Reading the interface of a minibinder for a DUF6314 protein

A tyrosine on one strand of the target offers its aromatic ring for a binder's helix to lean on. That target is a DUF6314 domain-containing protein from Rhodospirillales, possibly just one domain of it. All structures and effects described here come from computation, and none has been checked by experiment.

Target sequence: MKELSKASAFPVYNLLSYLQGNWALTRKVSDLRLNIPGFLRGTIEITRQPEKGGRHVLAYREEGELQFGEYKEKVFRHYQFYFPVAHSALVLFSDGKIFHKLDLRTGFFKVEHLCKEDLYRGSFCVESSNAWLSEWKVSGPSKKLILENHCQRLK

Starting binder sequence: NEGGVIEDRFEPGAEIAYHRFTLRRLRSLRRKLAASSDEAERAELRRKIRITEDTIRNLERQYF

Predicted starting complex, target first:
Amino acid sequence: MKELSKASAFPVYNLLSYLQGNWALTRKVSDLRLNIPGFLRGTIEITRQPEKGGRHVLAYREEGELQFGEYKEKVFRHYQFYFPVAHSALVLFSDGKIFHKLDLRTGFFKVEHLCKEDLYRGSFCVESSNAWLSEWKVSGPSKKLILENHCQRLK
Amino acid sequence: NEGGVIEDRFEPGAEIAYHRFTLRRLRSLRRKLAASSDEAERAELRRKIRITEDTIRNLERQYF
Repeated sequence: MKELSKASAFPVYNLLSYLQGNWALTRKVSDLRLNIPGFLRGTIEITRQPEKGGRHVLAYREEGELQFGEYKEKVFRHYQFYFPVAHSALVLFSDGKIFHKLDLRTGFFKVEHLCKEDLYRGSFCVESSNAWLSEWKVSGPSKKLILENHCQRLK
Repeated sequence: NEGGVIEDRFEPGAEIAYHRFTLRRLRSLRRKLAASSDEAERAELRRKIRITEDTIRNLERQYF
């Protein structure tokens, strides 16, 4: 994955409209604790849901095949995106708890989330109207990971 | 937390997949150690085994 840079980012003023749709996902996992690479290919489906509190909601549904060497397994992720305004979202886990915010008006955004003892540091960069990247650095007692995601719009 | 752990309480997720991977890796490393007669290789395998065991222990404590 290319280094994420604010200077080359593509601004997104209507984040809801940008995200809605289907995306091809590739993820490179660098496990720095176990010193072994992982890889995921999959898809993301982002669809409109019934409004909540008069505001728009998107469902994020990811599925793919995680591979570490010969080990392979299907994996899934689900989030909800709640939009108080069109240009920024509150990203929620399925149970409604807050994961992080997202605002791509400059085409770039950094976030942090503490899950128990694991610190997740994320960054997002929009490459074009049809592609965006994210990177997560995870550090804790059981994990030291770098996840590099590339999302390419389908159709 | 990677978002997948909480959302996957009812289905396999990233934490479950990672836990299964680390268990399989531990088994593989132990097999390699049993088959190795090279002292340097054995020392490196023991180090990897300890790190993998610690990883599994912490995953089980934190998430399972």

The tyrosine is Tyr71, and the 64-residue binder rests Phe21 and Arg24 of its first helix against it. The second helix reaches the target's loops around Arg33, Glu117 and Ser142. Every mutation is in the binder, and each variant is built on and compared with the running best, initially the starting design.

Is E11D expected to strengthen or weaken binding?

Prediction: Neither. Loop residue Glu11 has no steady contact, whereas the shorter Asp11 forms a salt bridge with target Arg77 as the pose shifts. The new charge pair brings no net benefit, and the starting design stays.

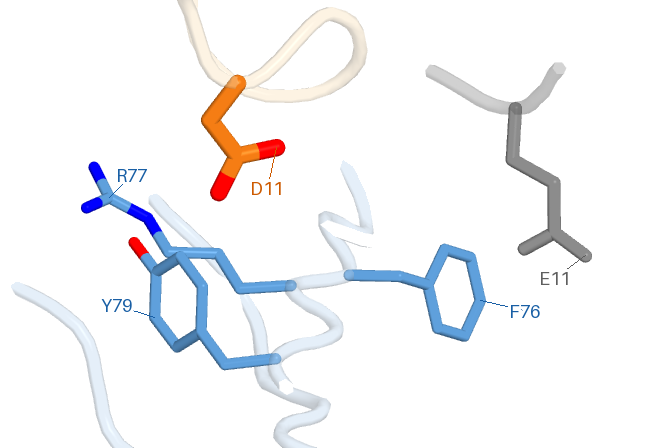
E11D near target Phe76, Arg77 and Tyr79, with the old side chain gray, the new one orange and target residues blue. The close-ups each come from a single predicted structure, whose polar contacts are dashed; only those that persist from model to model count as bonds in the text.

Does the V5I/R25L variant hold the target more tightly?

Prediction: Seemingly yes, by a wide margin. Val5 has no steady contact, but Ile5 packs against target Glu73 and makes backbone hydrogen bonds with Lys74 and Phe76. Binder Ile6 and Glu7 also engage Phe76, so the N-terminal loop lies along the target like an extra strand. In the first helix, Leu25 trades arginine's hydrogen bond to the target's Leu34 backbone for nonpolar packing on Leu34 and Ile36. Either mutation could contribute, and both enter the running best.

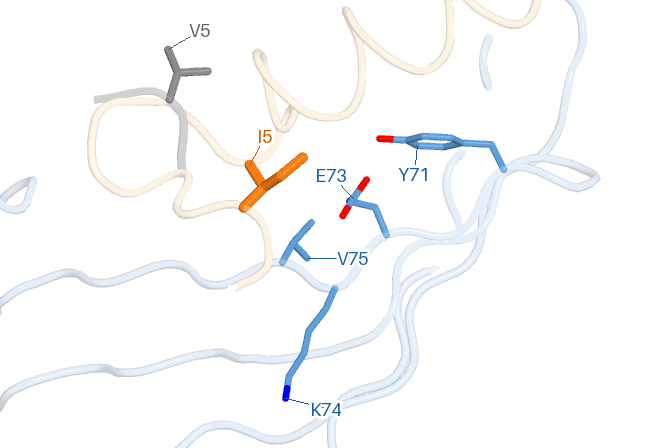
V5I beside target Tyr71, Glu73, Lys74 and Val75.

Would I5V/T55S leave binding unaffected?

Prediction: No, binding would drop. Ser55, in the second helix, gains hydrogen bonds to target Arg33 and the Ser142 backbone, which threonine only grazes. However, the pose shifts, Val5 loses its contacts, and binder Ile6 and Glu7 leave target Phe76. The lost strand pairing probably outweighs the new bonds.

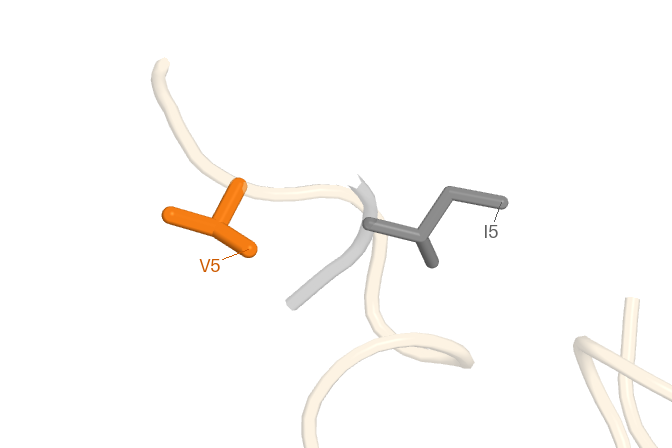
I5V, with no target residue close enough to draw.

Is I5V/T22L expected to raise or lower affinity?

Prediction: Lower it sharply. Position 22, in the first helix, merely brushes target Leu34 as either threonine or leucine. The loop again loses its pairing with target Lys74 and Phe76, casting suspicion on valine, though the contacts do not explain why this drop is steeper.

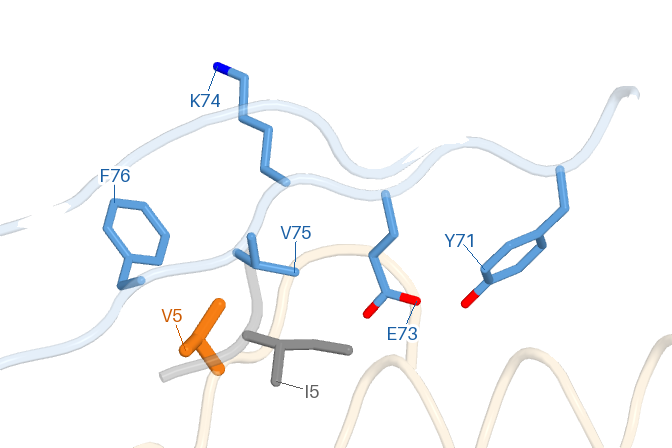
I5V near target Tyr71, Glu73, Lys74, Val75 and Phe76.

Does the T55S variant grip more firmly?

Prediction: Seemingly not; its grip stays similar. Serine again bonds to target Arg33 and Ser142, while binder Gln62 loses its bond to Ser142. Since T55S alone is neutral, I5V is the likelier cause of the I5V/T55S decline. Thr55 stays.

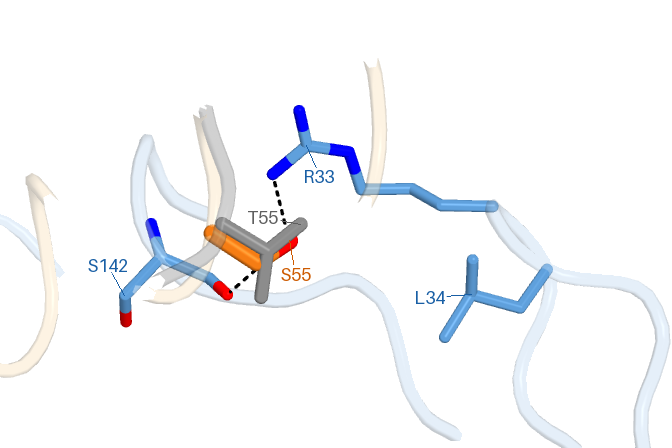
T55S among target Arg33, Leu34 and Ser142.

Is it true that Q62M would make no difference to binding?

Prediction: Yes, essentially none. Near the end of the second helix, Gln62 hydrogen-bonds to target Glu117, Asp118 and Ser142. Methionine gives up those bonds but packs along Lys116, Glu117, Asp118 and Pro141. Packing apparently substitutes for polar contact here, and Gln62 is retained.

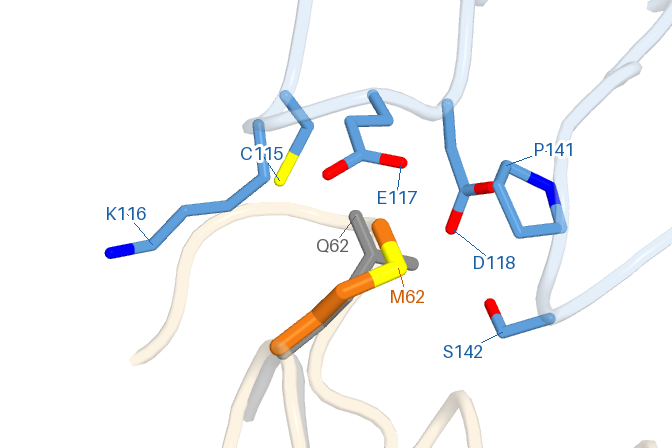
Q62M beside target Lys116, Glu117, Asp118, Pro141 and Ser142.

Is A14D expected to enhance or reduce affinity?

Prediction: Reduce it greatly. Loop residue Ala14 hardly reaches target Arg77, and aspartate forms a salt bridge with it. Yet binder Ile5 loses its strand contacts, and binder Glu15 comes close to the like-charged target Asp118. The added charge may draw the loop out of position.

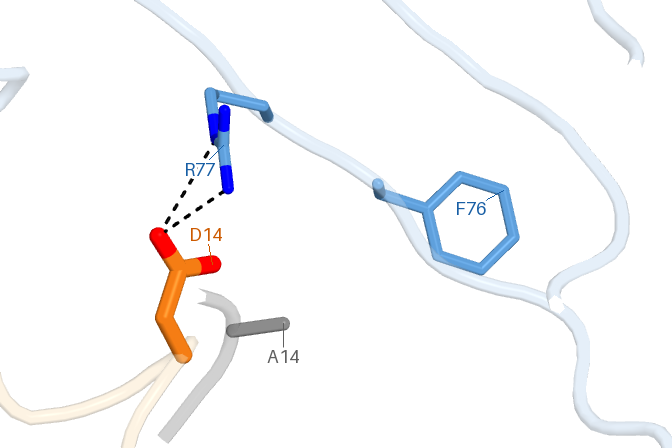
A14D near target Phe76 and Arg77.

Does the T55N variant hold on more tightly?

Prediction: Seemingly not; the hold is much the same. Asparagine packs on target Ser142, where threonine makes only glancing contact, and binder Gln62 loses its bond to that serine. Position 55 appears tolerant of small polar residues, and the running best stands.

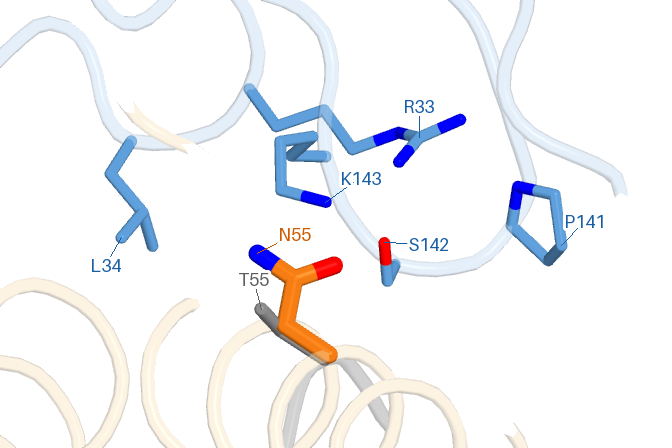
T55N among target Arg33, Leu34, Pro141, Ser142 and Lys143.

Would D54L leave binding as it is?

Prediction: No, binding would fall steeply. Asp54, in the second helix, forms a salt bridge with target Arg33. Leucine cannot pair with that charge and finds no steady contact. The binder's N-terminal loop also lets go of target Phe76, a distant effect that the local contacts do not explain.

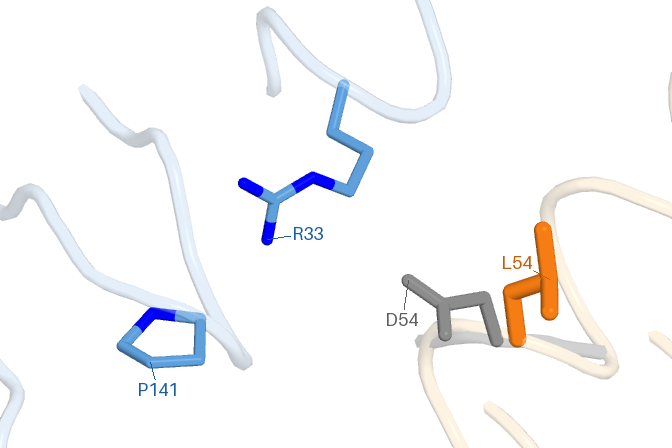
D54L near target Arg33 and Pro141.

Is E15D/Y63F expected to help or hinder binding?

Prediction: Hinder it. At the start of the first helix, Asp15 keeps glutamate's salt bridge to target Lys143 but loses its hydrogen bond to Tyr120. In the second helix, Tyr63 bonds to target Cys115 and Asp118, whereas phenylalanine, lacking the hydroxyl, makes no steady contact. Binder Ile5 also loses its pairing. Lost reach and lost polarity could both matter.

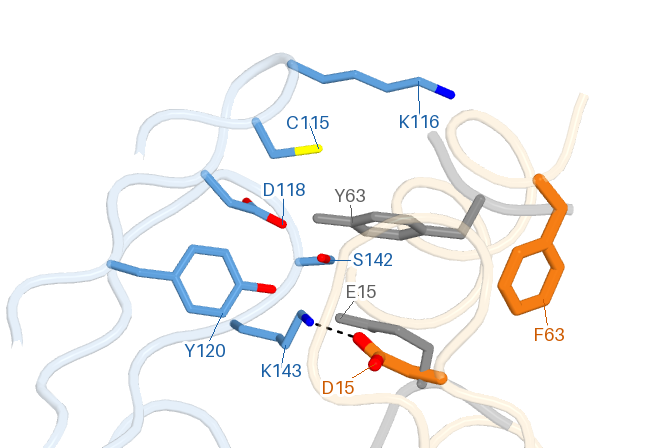
Y63F and E15D near target Cys115, Lys116, Asp118, Tyr120 and Lys143.

Does the I5V/L25H variant have a tighter grip?

Prediction: Seemingly not; its grip loosens. The more polar His25 still packs on target Ile36 but loses Leu34. With Val5, the loop once more comes away from target Phe76, so histidine cannot be singled out.

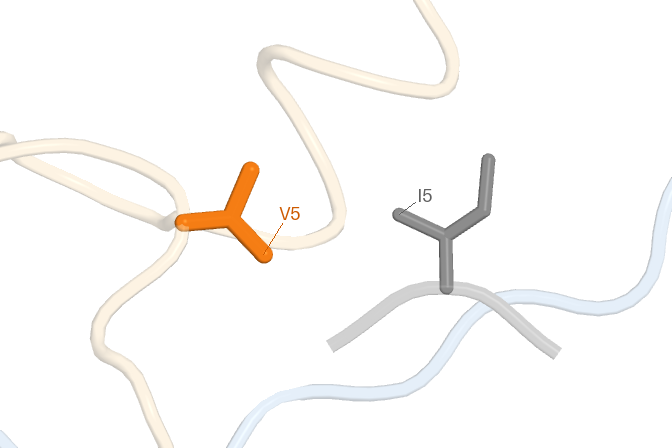
I5V, with no target residue within drawing distance.

Is it true that P12L would leave binding unaffected?

Prediction: No, binding would drop a great deal. Loop residue Pro12 nestles against target Phe99, Tyr120 and Trp136. Leucine, although also nonpolar, makes no steady contact, and binder Ile5 loses its pairing. Proline's compact ring probably both fits this aromatic patch and shapes the loop.

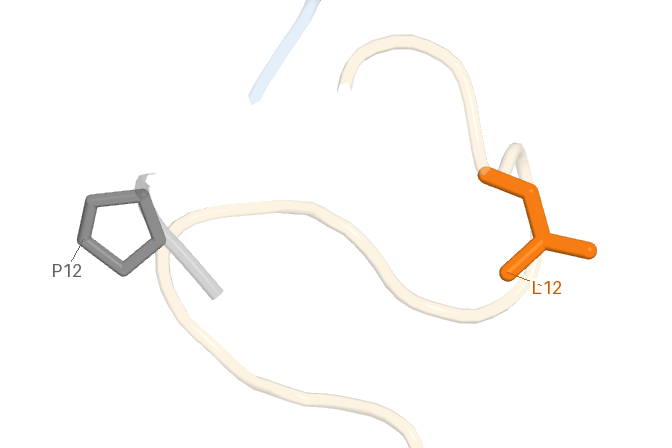
P12L, with no target residue near enough to show.

Is F10W/L59F expected to increase or decrease affinity?

Prediction: Decrease it. In the loop, Trp10 keeps phenylalanine's backbone hydrogen bond to target Arg77 and adds nothing. In the second helix, Phe59 loses leucine's packing on target Ser142. Binder Asp8 also loses its bonds to target His78. Either larger side chain may be a poor fit.

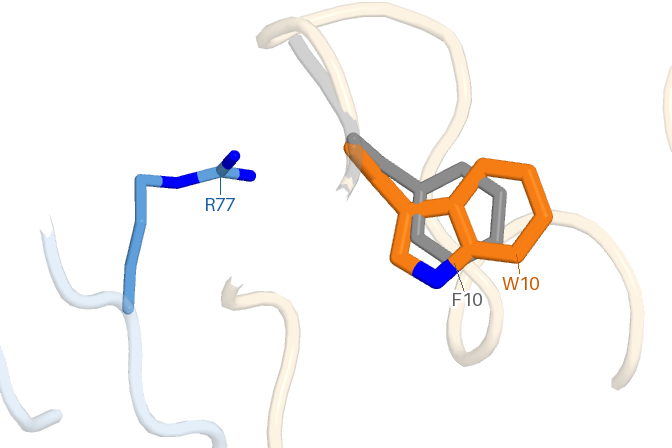
F10W beside target Arg77.

Does the R9P variant cling more tightly?

Prediction: Seemingly yes. Arg9 scarcely meets target Ser94, whereas proline packs on Leu66 in a shifted pose. Binder Ile5 gives up its backbone bonds and instead packs on target Glu63, Lys74 and Phe76. Proline restricts the backbone, which may settle the loop into this new arrangement. R9P joins the running best.

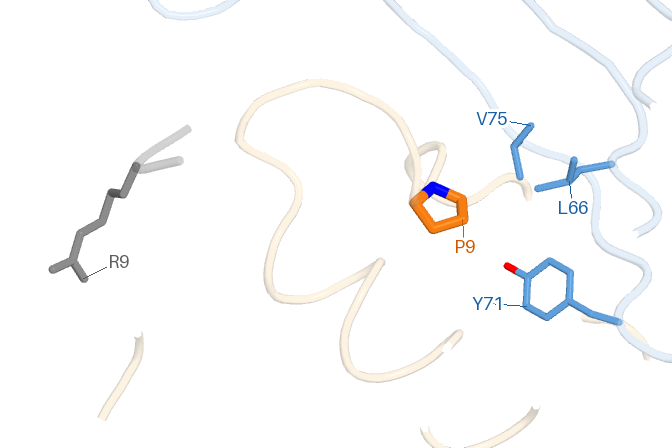
R9P near target Leu66, Tyr71 and Val75, with the old binder laid onto the new pose.

Would I5V/Q62M leave binding unchanged?

Prediction: Yes, essentially unchanged. Val5 keeps isoleucine's packing on target Glu63, Lys74, Val75 and Phe76, and Met62 rests on Glu117 and Pro141, which glutamine now only skims. The rearranged loop apparently no longer needs isoleucine's extra carbon. Neither mutation is kept.

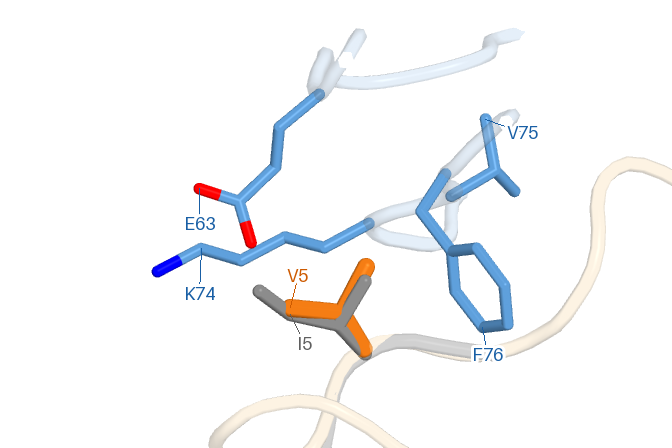
I5V against target Glu63, Lys74, Val75 and Phe76.

Is E7L/G13N expected to strengthen or weaken binding?

Prediction: Weaken it markedly. Glu7 packs on target Phe76, but leucine leaves it and only brushes Cys115. Asn13 loses glycine's faint contact with Cys115, and binder Ile5 loses target Glu63. The loop may need Glu7's packing, glycine's flexibility or both.

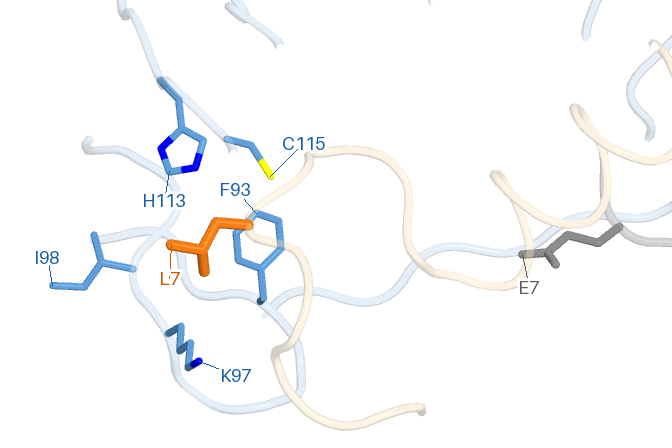
E7L near target Phe93, Lys97, Ile98, His113 and Cys115.

The best design overall carries V5I/R9P/R25L. It is predicted to bind far better than the start, with a confidently modelled interface.

Final binder sequence: NEGGIIEDPFEPGAEIAYHRFTLRLLRSLRRKLAASSDEAERAELRRKIRITEDTIRNLERQYF

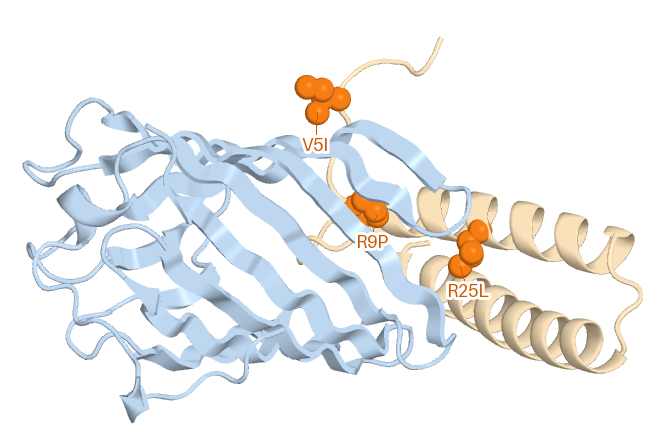
The final complex, with the target pale blue, the binder pale orange and side chains that differ from the start as orange spheres.

The predictions favor a binder whose N-terminal loop runs along the target's Lys74 to Arg77 strand. In the final model, binder Ile6 and Asp8 supply the backbone pairing, Ile5 and Glu7 pack on target Phe76, and Asp8 forms salt bridges with target Arg27 and Arg77. Isoleucine is the safer choice at position 5, although valine is tolerated alongside Pro9 and Met62. Rings suit the nonpolar patches: binder Pro9 on target Leu66, Phe10 on Val29, Leu66, Phe68 and Leu145, and Pro12 on Phe93, Phe99 and Tyr120.

From the helices, the models favor an aromatic residue at 21 against target Phe68 and Tyr71, arginines at 24 and 31 opposite Glu73 and Glu70, and leucine at 59 on Ser142. Positions 55 and 62 tolerate the substitutions tried. Leu25 is retained but has no steady contact in the final pose.

The predictions argue against leucine in place of Pro12 or Asp54, against aspartate at 14, and against the paired changes E7L/G13N, F10W/L59F and E15D/Y63F. A new salt bridge is no guarantee of improvement, and most predicted losses coincide with the loop slipping from the target's strand.